# Side-chain replacements in an antibody Fv directed at ApaG

The target is protein ApaG from Gammaproteobacteria.

Target sequence: MSDYQIKVDIKTEYLPRQSEPRKQQYAFAYHIAIANQGSESAQLISRHWIIIDGNQARQEVKGQGVVGEQPLITPGETFRYSSGVILETEVGTMSGTYHMLSETGTPFDAPIPTFLLAIPNAVH

Starting Fv, numbered sequentially along each chain: VH: QITLKESGPTLVKPTQTLTLTCTVSGFSLTRYSVHWIRQPPGKALEWLGVIGAGGNTNYNAAFMSRLTITKDNSKNQVVLTMNNMDPVDTATYYCARMRYYDGDPSYWGQGTLVTVSS VL: DIQMTQSPSSLSASVGDRVTITCKASQDITLHLAWYQQKPGKAPKLLIYDASKRMTGVPDRFSGSGYGTDFTFTISSLQPEDIATYFCQQYHDVARTFGQGTKLEIK

All structures and binding outcomes described here are computational predictions, not measurements.

## CDR-H3, CDR-L3 and neighbouring loops

The first variant combines heavy-chain R99H with light-chain Y91V. In the starting Fv, the initial template, the arginine grazes target Glu69 and the tyrosine shares a backbone hydrogen bond with target Gly68. Predicted binding trails that of the template. The pose shifts, the histidine has no steady partner, and the valine only brushes target Val67. Either replacement could be responsible.

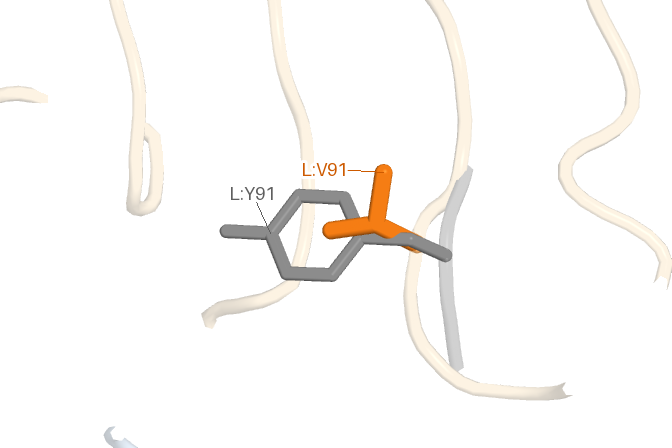
Light-chain Y91V, with the template overlaid on the variant's pose and no target residue near enough to draw (in close-ups, old side chains are gray, new ones orange and target residues blue). Each close-up shows one of several predicted models, with close polar atoms joined by dashes; the text goes by what most predictions agree on, which may be fewer bonds.

Light-chain Y91V is next paired with heavy-chain R31S, at an arginine that forms a salt bridge with target Glu77. Computed affinity declines sharply, and no reliable pose emerges. Losing the charge pair may compound the loss of the aromatic ring.

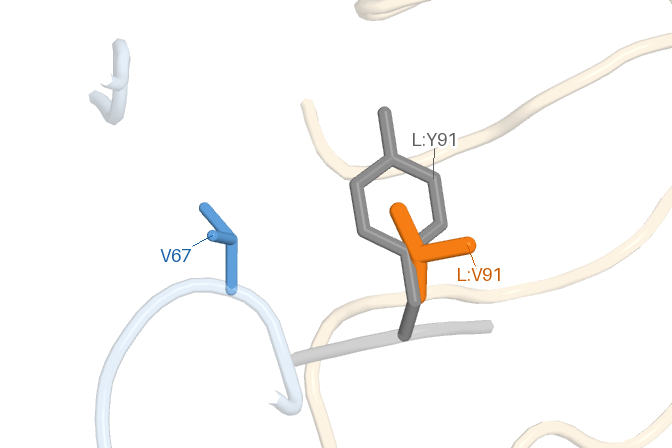
Light-chain Y91V beside target Val67.

Heavy-chain Y101Q and D102P replace a tyrosine resting on target Phe79 and an aspartate without a stable contact. So edited, the Fv is predicted to bind much more strongly, and it becomes the template. The glutamine retains the Phe79 contact, reaches target Arg80 and hydrogen-bonds to its backbone, while the proline grazes Arg80. The new bond and a stiffer CDR-H3 may both contribute.

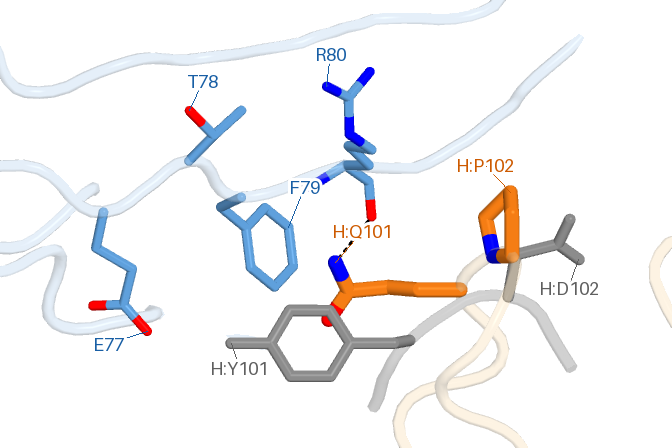
Heavy-chain Y101Q and D102P with target Glu77, Thr78, Phe79 and Arg80.

## CDR-L1 and the target strand around Ser83

Heavy-chain Q101Y restores tyrosine at the position bonded to target Arg80, while light-chain T30I alters a contact with target Gly84. The model indicates impaired binding. The isoleucine still meets Gly84, but the pose shifts, and the tyrosine lies against target His31, Arg80 and Tyr81 without the backbone bond. This supports a role for the glutamine without isolating it.

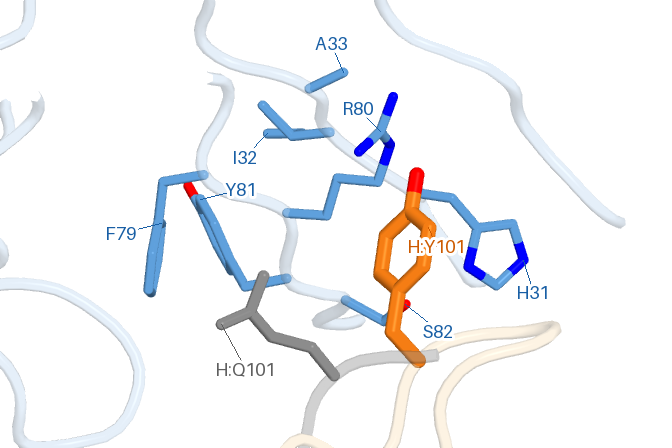
Heavy-chain Q101Y near target His31, Phe79, Arg80 and Tyr81.

Light-chain T30Y and Y91L replace residues lying against target Gly84 and Val67, respectively. Binding is expected to be diminished. The new tyrosine keeps Gly84 and the leucine backbone bonds to target Gly68, but the pose moves. Light-chain Leu31 loses target Ser83 and light-chain Tyr67 loses Gly84, suggesting a poorer fit along this strand.

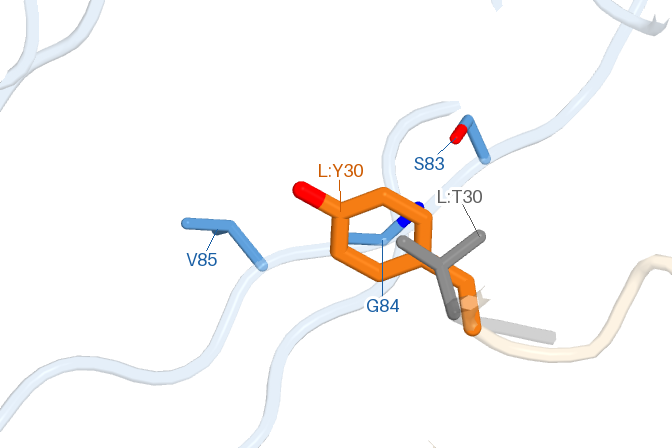
Light-chain T30Y with target Ser83, Gly84 and Val85.

Heavy-chain R99N accompanies light-chain L31S and D93S. The arginine contacts target Phe79, the leucine contacts target Ser83, and the aspartate skims target Gly68. Modelled binding falls far behind that of the template. The Fv docks differently, with the asparagine on target Leu101 and light-chain Ser31 disengaged. Shortening two packing side chains at once may undermine the earlier pose.

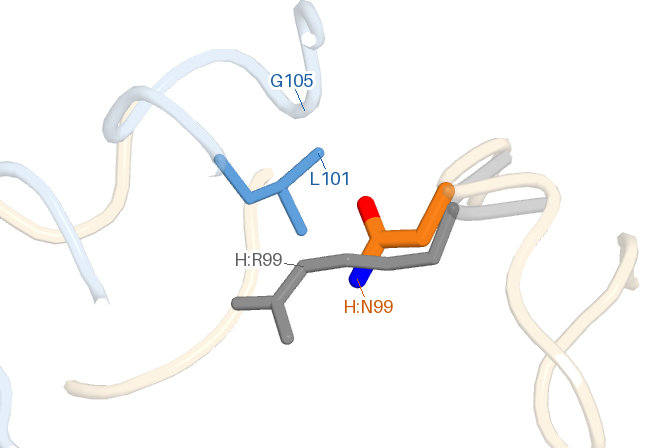
Heavy-chain R99N near target Leu101 and Gly105, with the template overlaid on the variant's pose.

Heavy-chain T30S, at a marginal contact with target Leu72, joins light-chain L31F and H32N. Both light-chain residues touch target Ser83; the histidine also meets target Val67 and hydrogen-bonds to Ser83 and the target Ser82 backbone. Predicted affinity drops steeply. The phenylalanine spreads across target Ala29, Ser82 and Ser83, but the asparagine keeps only the Ser83 bond, and heavy-chain Gln101 loses its bond to target Arg80. The added aromatic surface apparently cannot offset these losses.

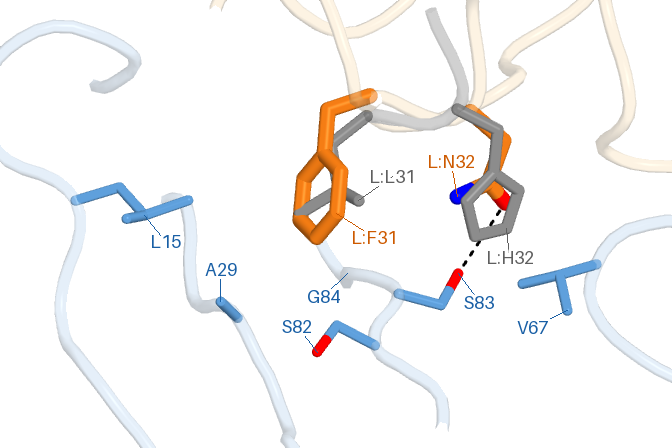
Light-chain L31F and H32N with target Ala29, Val67, Ser82 and Ser83.

## Around the Gly68–Glu69 loop of the target

Heavy-chain M98F and light-chain V94S change residues in faint contact with target Glu69 and Gly68, respectively. This variant is predicted to bind more strongly and becomes the template. Neither new side chain gains a contact, but heavy-chain Tyr100 settles against target Glu69 and Phe79, and heavy-chain Pro102 against target Arg80, as heavy-chain Arg99 leaves Phe79. The benefit may therefore be indirect, through a repositioned CDR-H3.

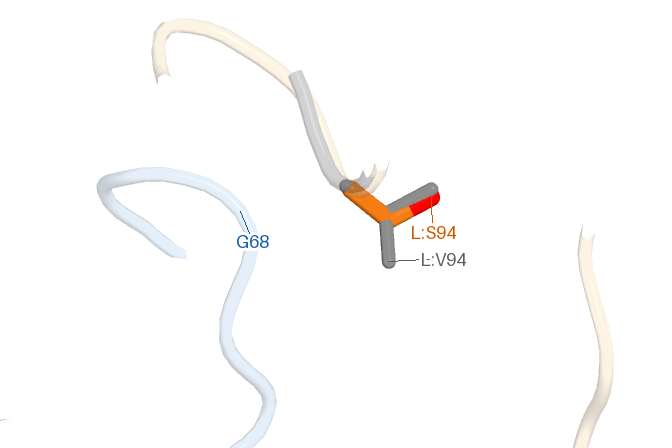
Light-chain V94S beside target Gly68.

Light-chain D50T and R96F replace an aspartate grazing target Ser82 and an arginine salt-bridged to target Glu69. The model reports impaired binding. The threonine remains peripheral, and the phenylalanine only brushes target Val67. The lost charge pair is the likely cause, since a neutral ring cannot complement a carboxylate.

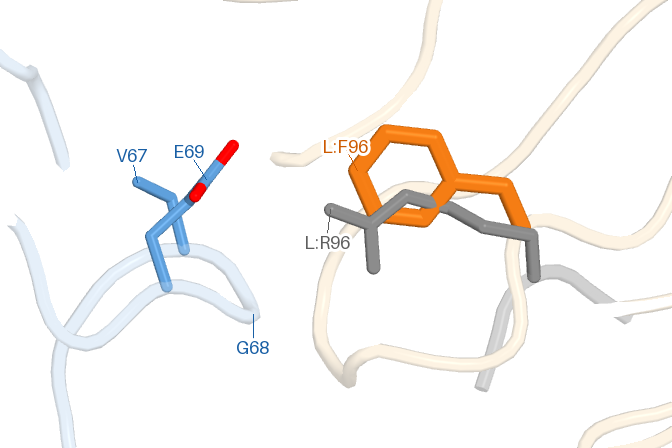
Light-chain R96F with target Val67, Gly68 and Glu69.

Heavy-chain S33D alters a hydrogen-bond partner of target Glu69. It comes with light-chain Y91P and D93S, both at residues grazing target Gly68. Expected binding is greatly diminished. In a shifted pose, the new aspartate pairs with target Arg47, and light-chain His32 loses its bond to target Ser83. Repulsion from Glu69 is plausible, as is distortion of CDR-L3 by proline.

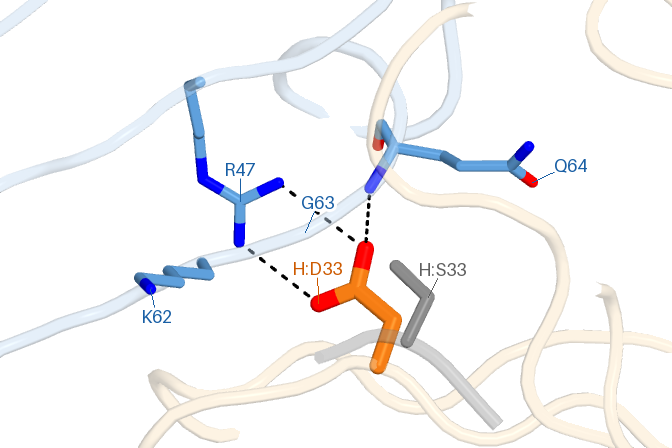
Heavy-chain S33D near target Arg47 and Gln64, with the template overlaid on the variant's pose.

Light-chain D50G, S94T and R96N change, respectively, slight contacts with target Ser82 and Gly68 and the salt bridge to target Glu69. Predicted binding is weaker than the template's. The threonine rests on Gly68, but the glycine and asparagine hold no steady contacts, and CDR-H3 contacts with target Phe79 are rearranged. A short neutral amide seems unable to stand in for the arginine.

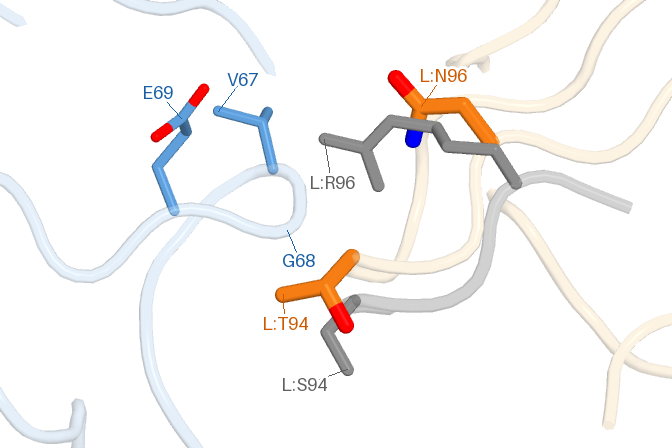
Light-chain R96N and S94T with target Val67, Gly68 and Glu69.

Heavy-chain G54L adds a side chain at a position with no stable contact, while light-chain D93E and S94I replace residues skimming target Gly68. Computed affinity improves, and this variant becomes the template. The leucine lies against target Gln43, Leu72 and Glu103, and the isoleucine against target Gln64, Gly68 and Gln70; the glutamate stays marginal. Heavy-chain His35 also gains a hydrogen bond to target Glu69. The two aliphatic side chains probably bury more surface, though their shares cannot be separated.

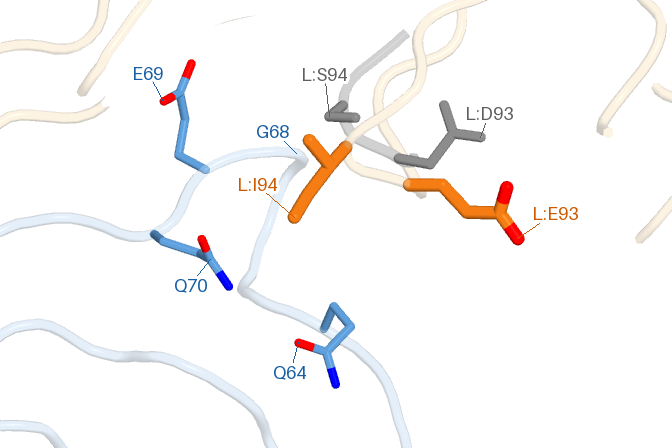
Light-chain S94I and D93E with target Gln64, Gly68, Glu69 and Gln70.

Light-chain D50E and R96I replace the aspartate near target Ser82 and the arginine, which now engages both target Glu69 and the target Gly68 backbone. The edited Fv is predicted to bind less strongly. The new glutamate hardly reaches Ser82, and the isoleucine finds no lasting partner. Loss of the arginine again offers the simplest explanation, although light-chain Asp50 changes alongside it each time.

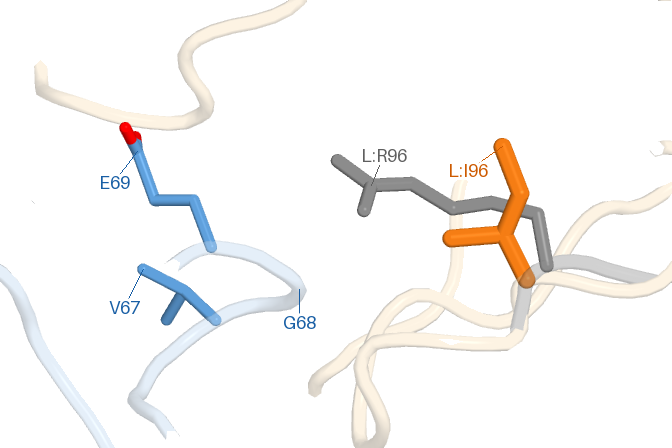
Light-chain R96I with target Val67, Gly68 and Glu69.

## The target surface from Val67 to Phe79

Heavy-chain R31Y, L54R and Y100W are introduced together. The original arginine meets target Thr74 and Glu77, and the leucine meets target Gln43, Leu72 and Glu103. The original tyrosine contacts target Pro71 and Phe79 and bonds to the Leu72 backbone. The model indicates essentially unaltered binding, and the template is retained. Packing largely persists, and bonds from the new arginine to the backbone of target Ser102 and Glu103 may balance the lost Glu77 salt bridge and Leu72 bond.

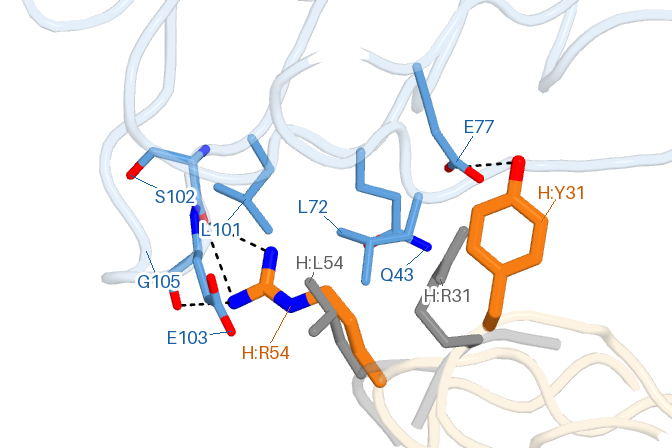
Heavy-chain L54R and R31Y with target Gln43, Leu72, Glu77, Ser102 and Glu103.

Light-chain Y91F and I94L replace a tyrosine engaging target Val67 and Gly68 and an isoleucine touching target Gln64, Gly68 and Gln70. Binding is expected to stay about the same, and the template stands. The phenylalanine preserves the packing and the backbone bond, suggesting that the hydroxyl is dispensable. The leucine covers the same patch and also touches target Glu69.

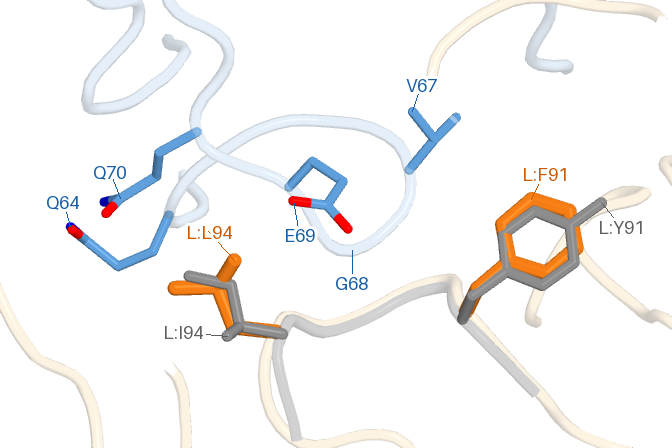
Light-chain I94L and Y91F with target Gln64, Val67, Gly68, Glu69 and Gln70.

Heavy-chain A53D and Y100N are combined with light-chain Y91R. The alanine rests on target Leu72, the heavy-chain tyrosine on target Pro71 and Phe79, and the light-chain tyrosine on target Val67. Predicted binding falls far short of the template's. With no dependable pose, new contacts cannot be assigned, but charged or polar groups probably suit these nonpolar surfaces poorly.

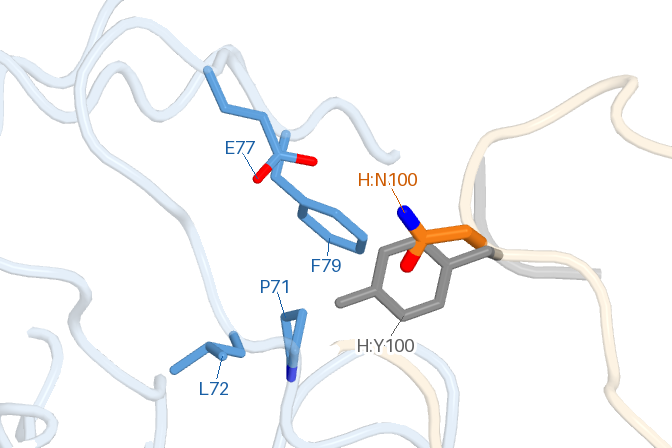
Heavy-chain Y100N overlaid on the template's pose, with target Pro71, Leu72, Glu77 and Phe79.

## The interface as a whole

The best design carries heavy-chain G54L, M98F, Y101Q and D102P with light-chain D93E and V94I. Its interface is modelled confidently, and its predicted binding far exceeds that of the starting Fv.

Final Fv: VH: QITLKESGPTLVKPTQTLTLTCTVSGFSLTRYSVHWIRQPPGKALEWLGVIGALGNTNYNAAFMSRLTITKDNSKNQVVLTMNNMDPVDTATYYCARFRYQPGDPSYWGQGTLVTVSS VL: DIQMTQSPSSLSASVGDRVTITCKASQDITLHLAWYQQKPGKAPKLLIYDASKRMTGVPDRFSGSGYGTDFTFTISSLQPEDIATYFCQQYHEIARTFGQGTKLEIK

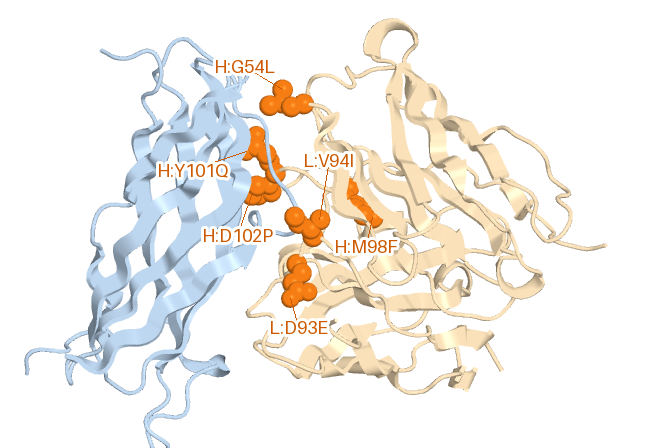
The final complex, with the target pale blue, the Fv pale orange and side chains that differ from the start as orange spheres.

The predictions favor a binder that holds the target Gly68–Glu69 loop and the nearby strands together. Target Glu69 is best served by a positive charge at light-chain 96 and a hydrogen-bond partner such as heavy-chain His35. Aromatic rings suit light-chain 91, against target Val67, and heavy-chain 100, against target Pro71 and Phe79. Along the strands, heavy-chain Gln101, followed by proline, and light-chain His32 and Tyr67 bond to the target backbone. At the edges, the favored designs have a large side chain at heavy-chain 54 and isoleucine or leucine at light-chain 94.

The predictions argue against an acid near target Glu69, a non-aromatic residue at light-chain 91, removal of light-chain Arg96, and small polar groups in place of established packing residues. Because every variant carries several replacements, these preferences are inferred from combinations.